The target is an inhibitor I9 domain-containing protein from Tricholomatineae.

Target sequence: MSQSRSIIVFKESASMEDVRHLMDEVKQNGGHITNVYDSLFKGFAAVMSDTQLHTLQSAAKFRSSVIDYIESDGIVTTFA

Starting nanobody binder, numbered sequentially along the chain: EVQLVESGGGLVQAGGSLGLSCSASGLTVENYWTGWYRQAPGKQREFVARISRSGRLGYADTVKGRFTISRDNAKNTVYLQMNSLKPEDTAVYYCSSVNIPNNLYWGQGTLVTVSS

The predicted pose of the binder on its target:
């Protein structure tokens, strides 16, 4: 199963608590946080499965979501 | 060496307009989130505007509708067009850029003074 690195960008109205909450959810589902941003934008970068990425992309489509958009930064595969 | 150099600051009357530029060297603005912060005397630095790597824009509520951020990839430059200026916009304006590894860069700042 391939994994991708994505950058989750939060809405201007979101708090860093919102960011932390979603990061915890990502980690609980097997993802790995690589960077946290609290400067020009709020968000994080994470390596996660395609399944989890699709779940977040679907959630981001709702107006009530704290997620503004998700950028892909490429596919990461684990070597054996 | 990375450098961000702001220009375009000055004195302007309330209601007027001013354009700021942030010229970058040692980085390619297309690959960075780039934006503007400002700091008024005695106040904390505050976010003003940002442009993402893909060109998505973000603004602080206090400047929405009055300020416009843009980017010229060929000139490696980010701009802030400021319209309908108020005395409350008086500040030193800083250009900033950040990449995916979270390397954060700052310019030296340019002073904008808005007189009533």
């Amino acid at each position: 199963m391939s994994q991708s690195r994505s950058i989750i960008v939060f809405k201007e109205s979101a708090s860093m608590e919102d960011v932390r909450h979603l990061m915890d959810e990502v980690k609980q589902n097997g993802g790995h946080i690589t960077n946290v941003y609290d400067s020009l934008f709020k968000g994080f970068a994470a390596v996660m499965s395609d399944t989890q990425l699709h779940t977040l992309q679907s959630a981001a489509k709702f107006r009530s979501s704290v997620i503004d958009y998700i950028e892909s930064d490429g596919i990461v595969t684990t070597f054996a | 060496e990375v450098q961000l150099v702001e220009s375009g600051g000055g004195l302007v009357q309330a209601g007027g307009s001013l354009g700021l530029s942030c010229s970058a060297s040692g980085l390619t603005v297309e690959n960075y989130w780039t934006g503007w912060y400002r700091q008024a005397p005695g106040k904390q630095r505050e976010f003003v505007a940002r442009i993402s790597r893909s060109g998505r824009l973000g603004y602080a509520d206090t400047v929405k509708g009055r300020f416009t951020i843009s980017r010229d990839n060929a000139k490696n430059t980010v701009y802030l067009q400021m319209n309908s200026l108020k005395p409350e916009d008086t500040a030193v304006y800083y250009c900033s850029s950040v990449n995916i590894p979270n390397n954060l860069y700052w310019g030296q700042g340019t002073l904008v003074t808005v007189s009533s």

All structures and outcomes here are predictions from computer-modelled interfaces, not measurements.

## Round 1: R53K

Q: Should I expect R53K to leave predicted binding intact, or change it?

A: Change it, for the worse. In the binder's CDR2, R53 forms salt bridges with target E71 and D73, while lysine hardly reaches either. The salt bridge to target D68 also passes from binder R56 to R50. Arginine's longer, broader tip probably suits this acidic patch better. The starting design remains the parent sequence.

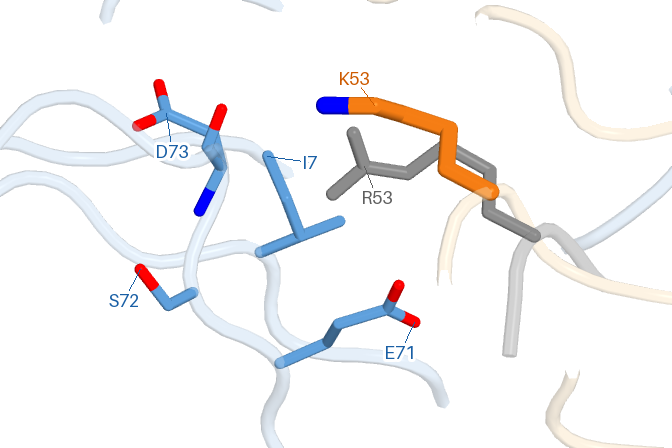
R53K near target E71 and D73, with the old side chain gray, the new one orange and target residues blue. Throughout, dashed lines are the polar contacts of just the one model drawn; the text goes by what most predictions agree on, which may be fewer bonds.

## Round 2: R50M+S54E

Q: Should R50M+S54E be considered a gain-of-binding variant?

A: Yes, it gains predicted binding and becomes the parent sequence. In CDR2, M50 keeps arginine's packing on target L40 but gives up the E12 salt bridge, the hydrogen bond to L40's backbone and contact with F41. S54 hydrogen-bonded to target E71. E54 packs against that residue despite their like charges, bonds to it through its own backbone, and hydrogen-bonds to the target's S72 backbone.

Elsewhere, binder W33 gains a hydrogen bond to target Y69, S52 packs on Y69 and V98 reaches F41, while binder Y37 loses its bond to the target's S39 backbone. The edits arrive together, so neither can take the credit alone.

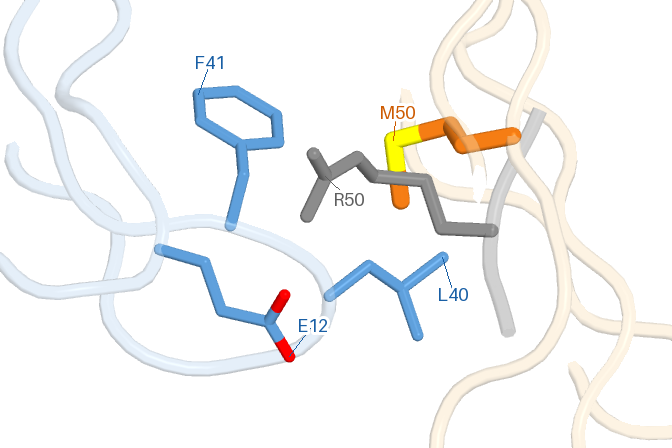
R50M with target E12, L40 and F41.

## Round 3: S96I+S97V

Q: If S96I+S97V went into the binder, would the complex be more or less stable?

A: Much less stable, by prediction, so the parent sequence stays. In CDR3, S96 rests against target L40 and S97 only grazes it. The variant has no reliable binding pose. Bulkier, branched side chains may crowd the base of the loop, but this round cannot separate their effects.

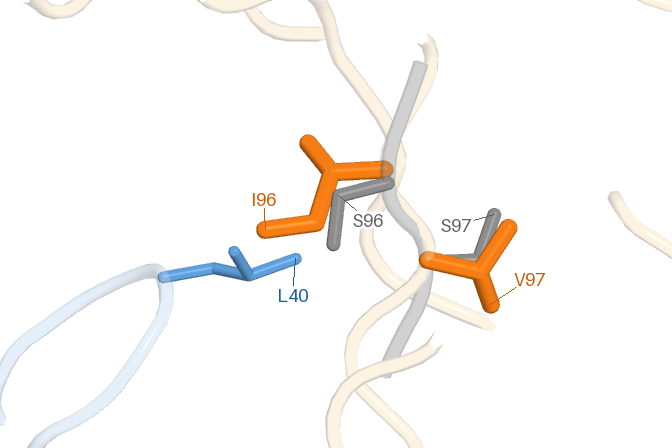
S96I+S97V laid onto the parent's pose, beside target L40.

## Round 4: N102L

Q: Is the effect of N102L on predicted affinity positive, negative, or null?

A: Strongly negative, and the edit is dropped. N102 in CDR3 hydrogen-bonds to the backbone of target V36 and packs on target Y37. With leucine, the nanobody cannot be placed with confidence. Leucine is similar in size but has no amide, which suggests that this target strand needs a polar partner.

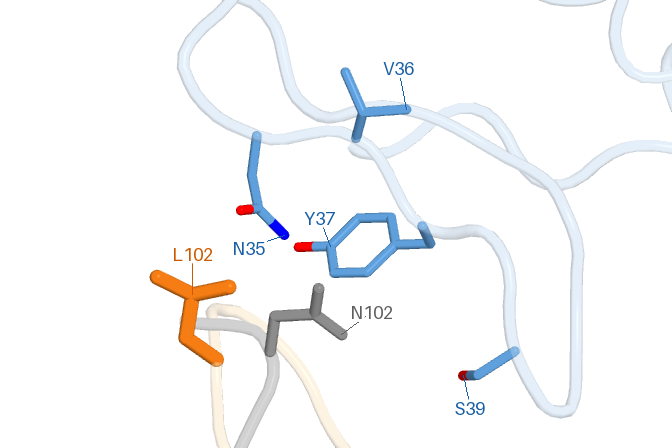
N102L with target N35, V36, Y37 and S39.

## Round 5: S97V

Q: Would you expect S97V alone to help this binder engage the target?

A: No, it should hinder engagement severely, and it is not kept. Serine makes only glancing contact with target L40, yet valine leaves no trustworthy pose. This edit is therefore enough to cause a loss like round 3's, perhaps by disturbing the shape of CDR3.

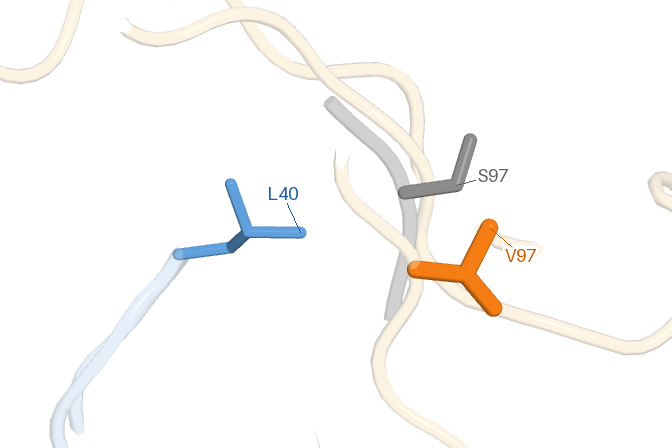
S97V beside target L40.

## Round 6: S52A

Q: True or false: S52A would cost the binder some of its binding.

A: True, much predicted binding is lost, and serine stays. S52 in CDR2 packs on target Y69 and hydrogen-bonds to E71, whereas alanine lacks the hydroxyl and only brushes Y69. Hydrogen bonds from binder W33, R53 and the E54 backbone go too. New contacts, including a salt bridge from R53 to target D73, do not compensate. The hydroxyl seems to organize the surrounding polar network.

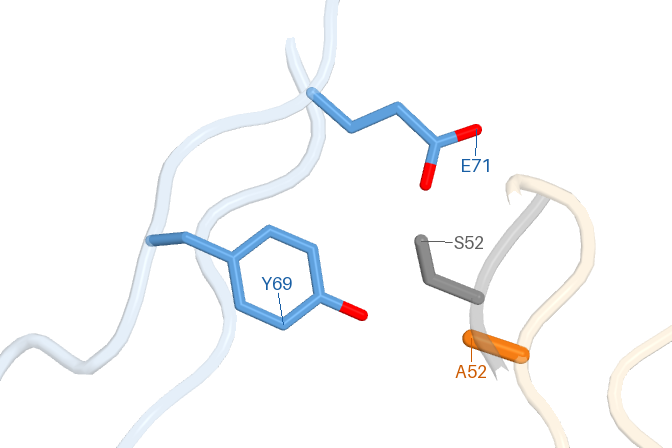
S52A with target Y69 and E71.

## Round 7: S97K

Q: Should I expect S97K to leave predicted binding intact, or change it?

A: Change it, much for the worse, so the parent sequence stands. The light touch on target L40 gives way to an uncertain pose. Lysine is flexible and charged, yet it fails as valine does, hinting that extra size is the problem.

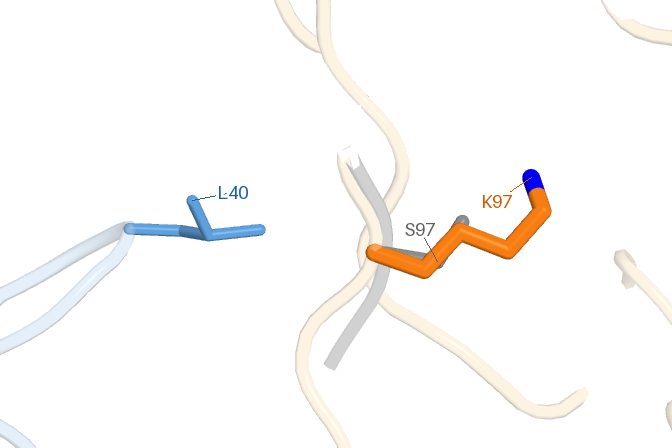
S97K laid onto the parent's pose, beside target L40.

## Round 8: M50I

Q: Should M50I be considered a gain-of-binding variant?

A: Yes, it gains predicted binding and is carried forward in the new parent sequence. Methionine and isoleucine both pack on target L40, so the contacts do not explain the gain. The stiffer, branched isoleucine may simply fit more snugly against that leucine.

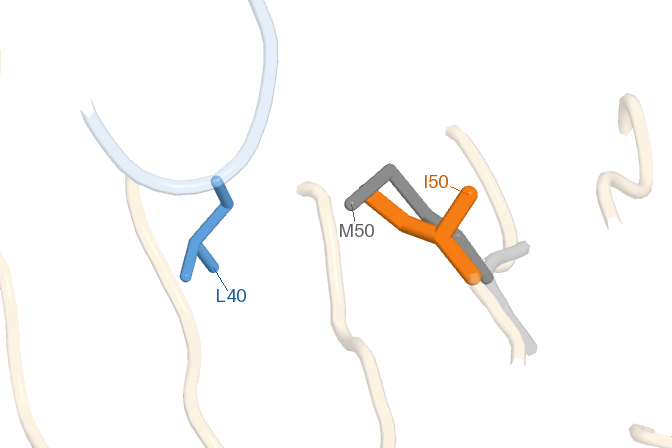
M50I beside target L40.

## Round 9: W33F+R53P

Q: If W33F+R53P went into the binder, would the complex be more or less stable?

A: Far less stable in the model, and both edits are discarded. W33 in CDR1 packs on target I7 and F41 and hydrogen-bonds to Y69. Binder R53 pairs with target E71 and bonds to the S72 backbone. The variant has no dependable pose. Phenylalanine lacks tryptophan's hydrogen-bond donor, while proline removes the charge and constrains the loop, so either could be responsible.

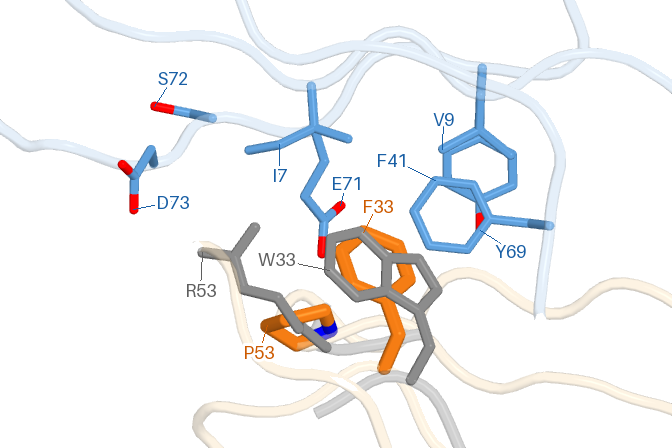
W33F+R53P with target I7, F41, Y69, E71 and S72.

## Round 10: N102R

Q: Is the effect of N102R on predicted affinity positive, negative, or null?

A: Strongly negative, so asparagine stays. Its contacts with target V36 and Y37 give way to a pose too uncertain to read. Arginine can donate hydrogen bonds, so polarity alone appears insufficient. The site probably needs asparagine's short reach as well.

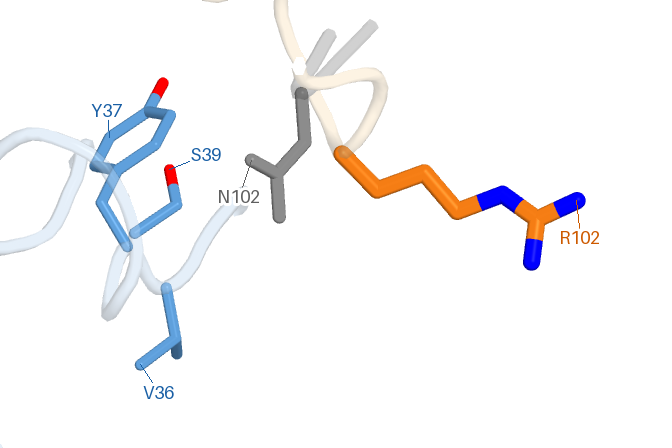
N102R laid onto the parent's pose, with target V36, Y37 and S39.

## Round 11: N102L

Q: Would you expect N102L to help engagement now that the binder carries I50?

A: No, it should again hinder engagement badly, and it is set aside. Leucine cannot reproduce the hydrogen bond to the target's V36 backbone, and no convincing pose emerges. The improvement in CDR2 does not rescue this CDR3 edit.

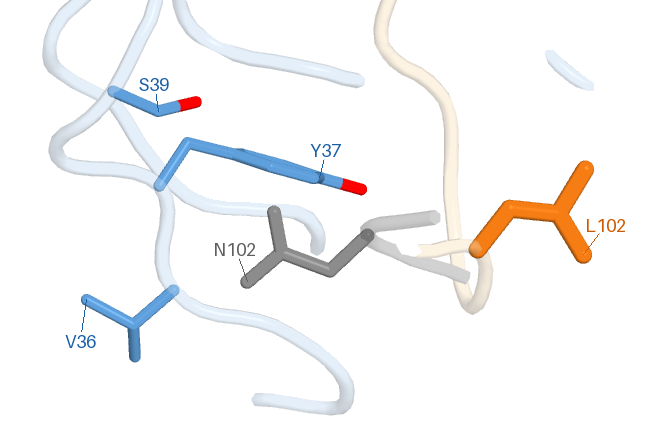
N102L laid onto the parent's pose, with target V36, Y37 and S39.

## Round 12: S97T

Q: True or false: S97T would cost the binder some of its binding.

A: True, the predicted loss is large, and the parent sequence is unchanged. Threonine keeps the hydroxyl and adds just a methyl group, yet the pose becomes unreliable. Serine's faint contact with target L40 cannot explain this, so tight space within the binder seems more likely.

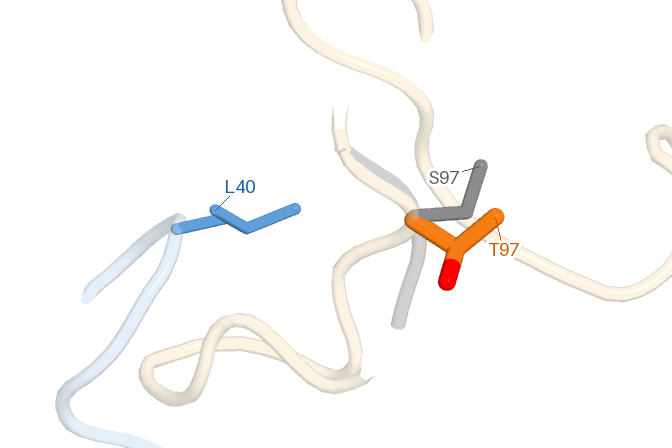
S97T laid onto the parent's pose, beside target L40.

## Round 13: S52R+L104I

Q: Should I expect S52R+L104I to leave predicted binding intact, or change it?

A: Change it, sharply for the worse, and neither edit is kept. Binder S52 sits against target Y69 and E71, while L104 in CDR3 packs on target S39 and L40. No credible pose remains. Arginine may be too large for serine's niche, but isoleucine's different branching could also contribute.

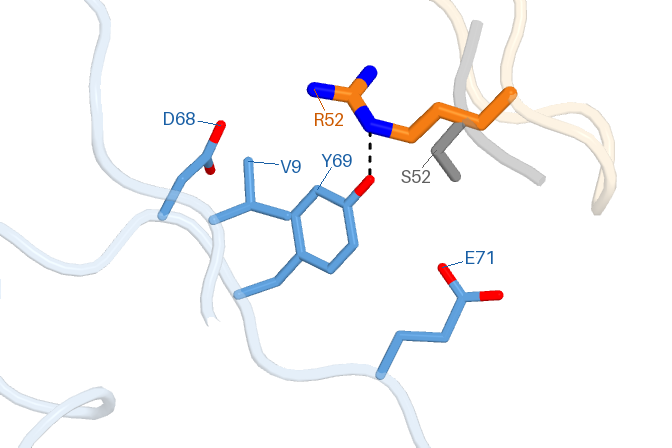
S52R with target V9, D68, Y69 and E71.

## Round 14: S97R

Q: Should S97R be considered a gain-of-binding variant?

A: No, it loses a great deal of predicted binding and is dropped. This time there is a pose, with arginine skimming target L40 just as serine does. The contacts do not explain the loss, though it fits the pattern of every larger residue tried here faring badly.

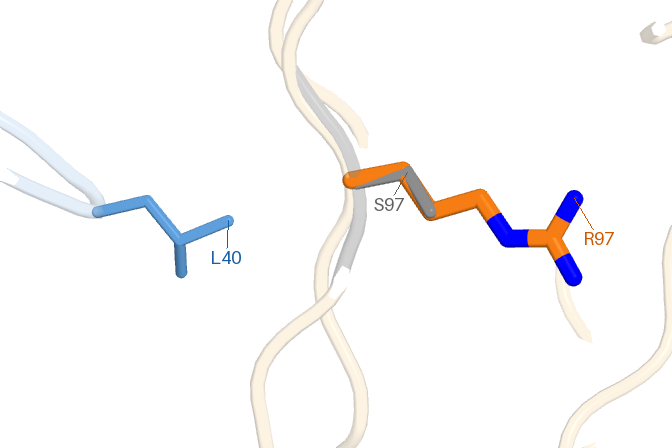
S97R beside target L40.

## Round 15: E54D

Q: If E54D went into the binder, would the complex be more or less stable?

A: Less stable, as modelled, so glutamate stays. Aspartate still lies against the like-charged target E71, but the hydrogen bonds to E71 and the S72 backbone disappear. The shorter side chain appears to keep the repulsion without the bonds that offset it.

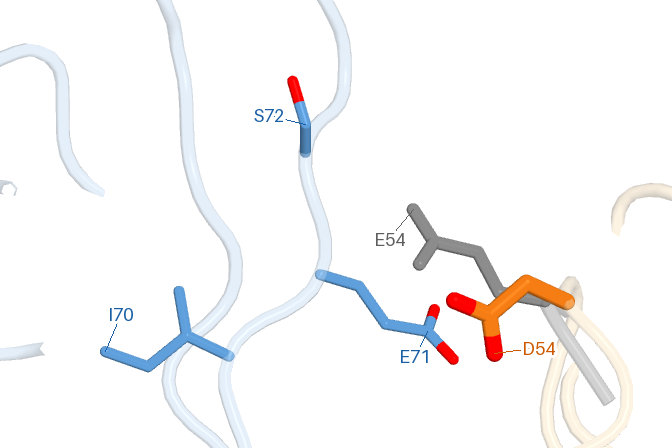
E54D with target I70, E71 and S72.

## Round 16: V98I

Q: Is the effect of V98I on predicted affinity positive, negative, or null?

A: Strongly negative, and valine is retained. V98 in CDR3 nestles against target L40 and F41, while isoleucine yields no well-defined pose. The chemistry is nearly the same, so the extra carbon probably overfills a close fit.

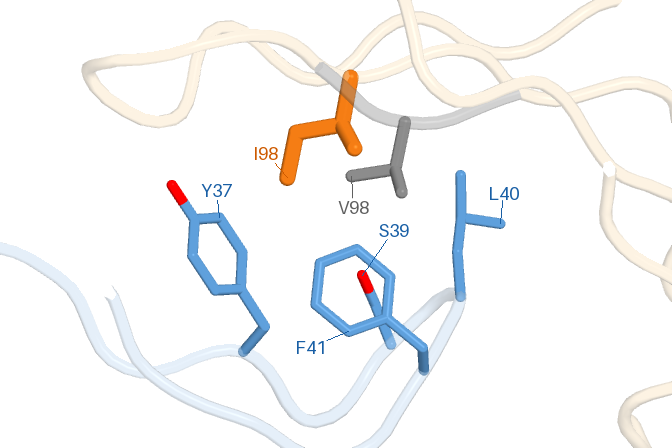
V98I with target Y37, S39, L40 and F41.

## Round 17: I50F

Q: Would you expect I50F to help this binder engage the target?

A: No, it should hinder engagement considerably, so isoleucine stays. Phenylalanine trades packing on target L40 for packing on F41, and binder W33 loses its hydrogen bond to target Y69. The bulky ring may be displacing its neighbours.

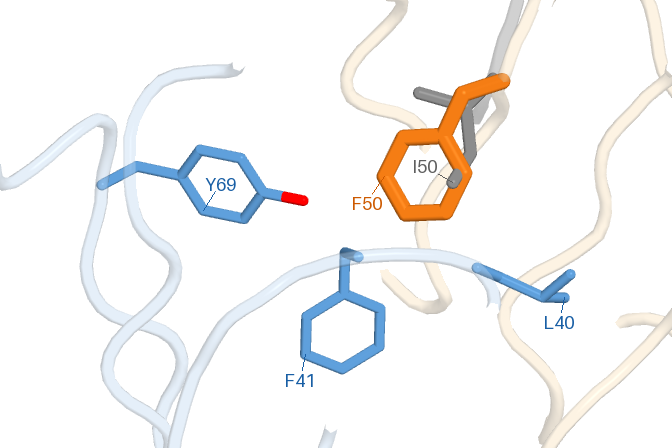
I50F with target L40, F41 and Y69.

## Round 18: P101A

Q: True or false: P101A would cost the binder some of its binding.

A: False; predicted binding is about the same, and the parent sequence is kept. At this CDR3 position, proline and alanine both make only marginal contact with target N35. The loop apparently does not depend on proline's rigidity.

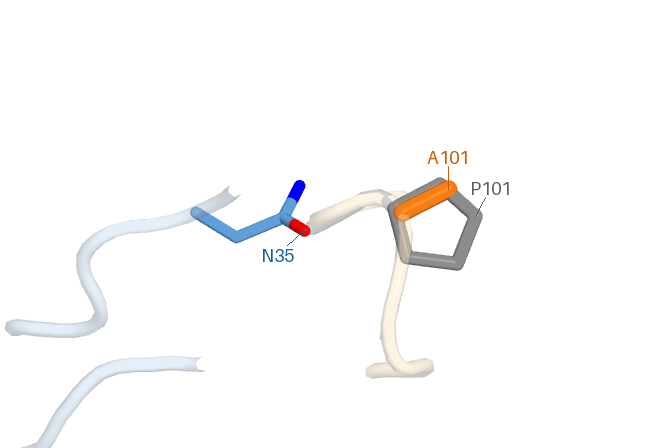
P101A beside target N35.

## What this target wants

The best design comes from round 8 and differs from the start by R50I+S54E. Its modelled interface is confident, and its predicted binding is far better than the starting design's.

Final sequence: EVQLVESGGGLVQAGGSLGLSCSASGLTVENYWTGWYRQAPGKQREFVAIISREGRLGYADTVKGRFTISRDNAKNTVYLQMNSLKPEDTAVYYCSSVNIPNNLYWGQGTLVTVSS

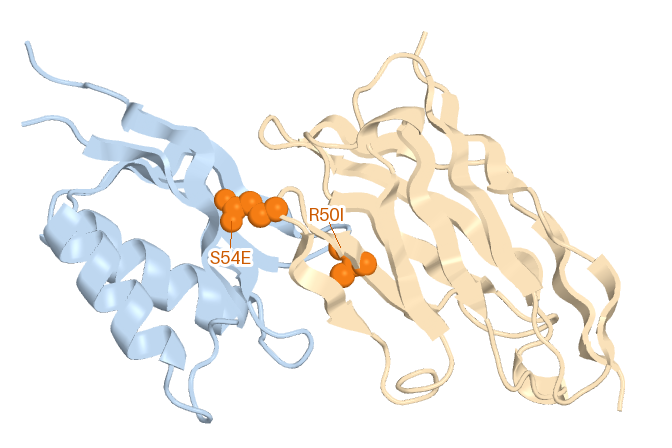
The final complex, with the target pale blue, the binder pale orange and the side chains that differ from the start as orange spheres.

The predictions favor a close hydrophobic fit around target L40 and F41. Binder I50, S96, V98, L104 and the framework's Y37 and W106 surround L40, while W33 covers target I7 and F41 and bonds to Y69. Medium-sized aliphatic side chains do best where tested, with isoleucine at 50 and valine at 98.

Along the target's Y69 to S72 stretch, the predictions favor precise polar contacts from CDR2: serine's hydroxyl at 52, arginine over lysine at 53, and glutamate over aspartate at 54. At the target's N35 to Y37 strand, the binder's I100 backbone makes hydrogen bonds, and position 102 prefers asparagine's short amide.

The changes to avoid, by these predictions, are added bulk at binder positions 97 and 98, phenylalanine at 50, and loss of the hydrogen-bonding groups at 52 and 102. Position 101 tolerates alanine, but position 97 shows that a residue with little target contact can still be hard to replace.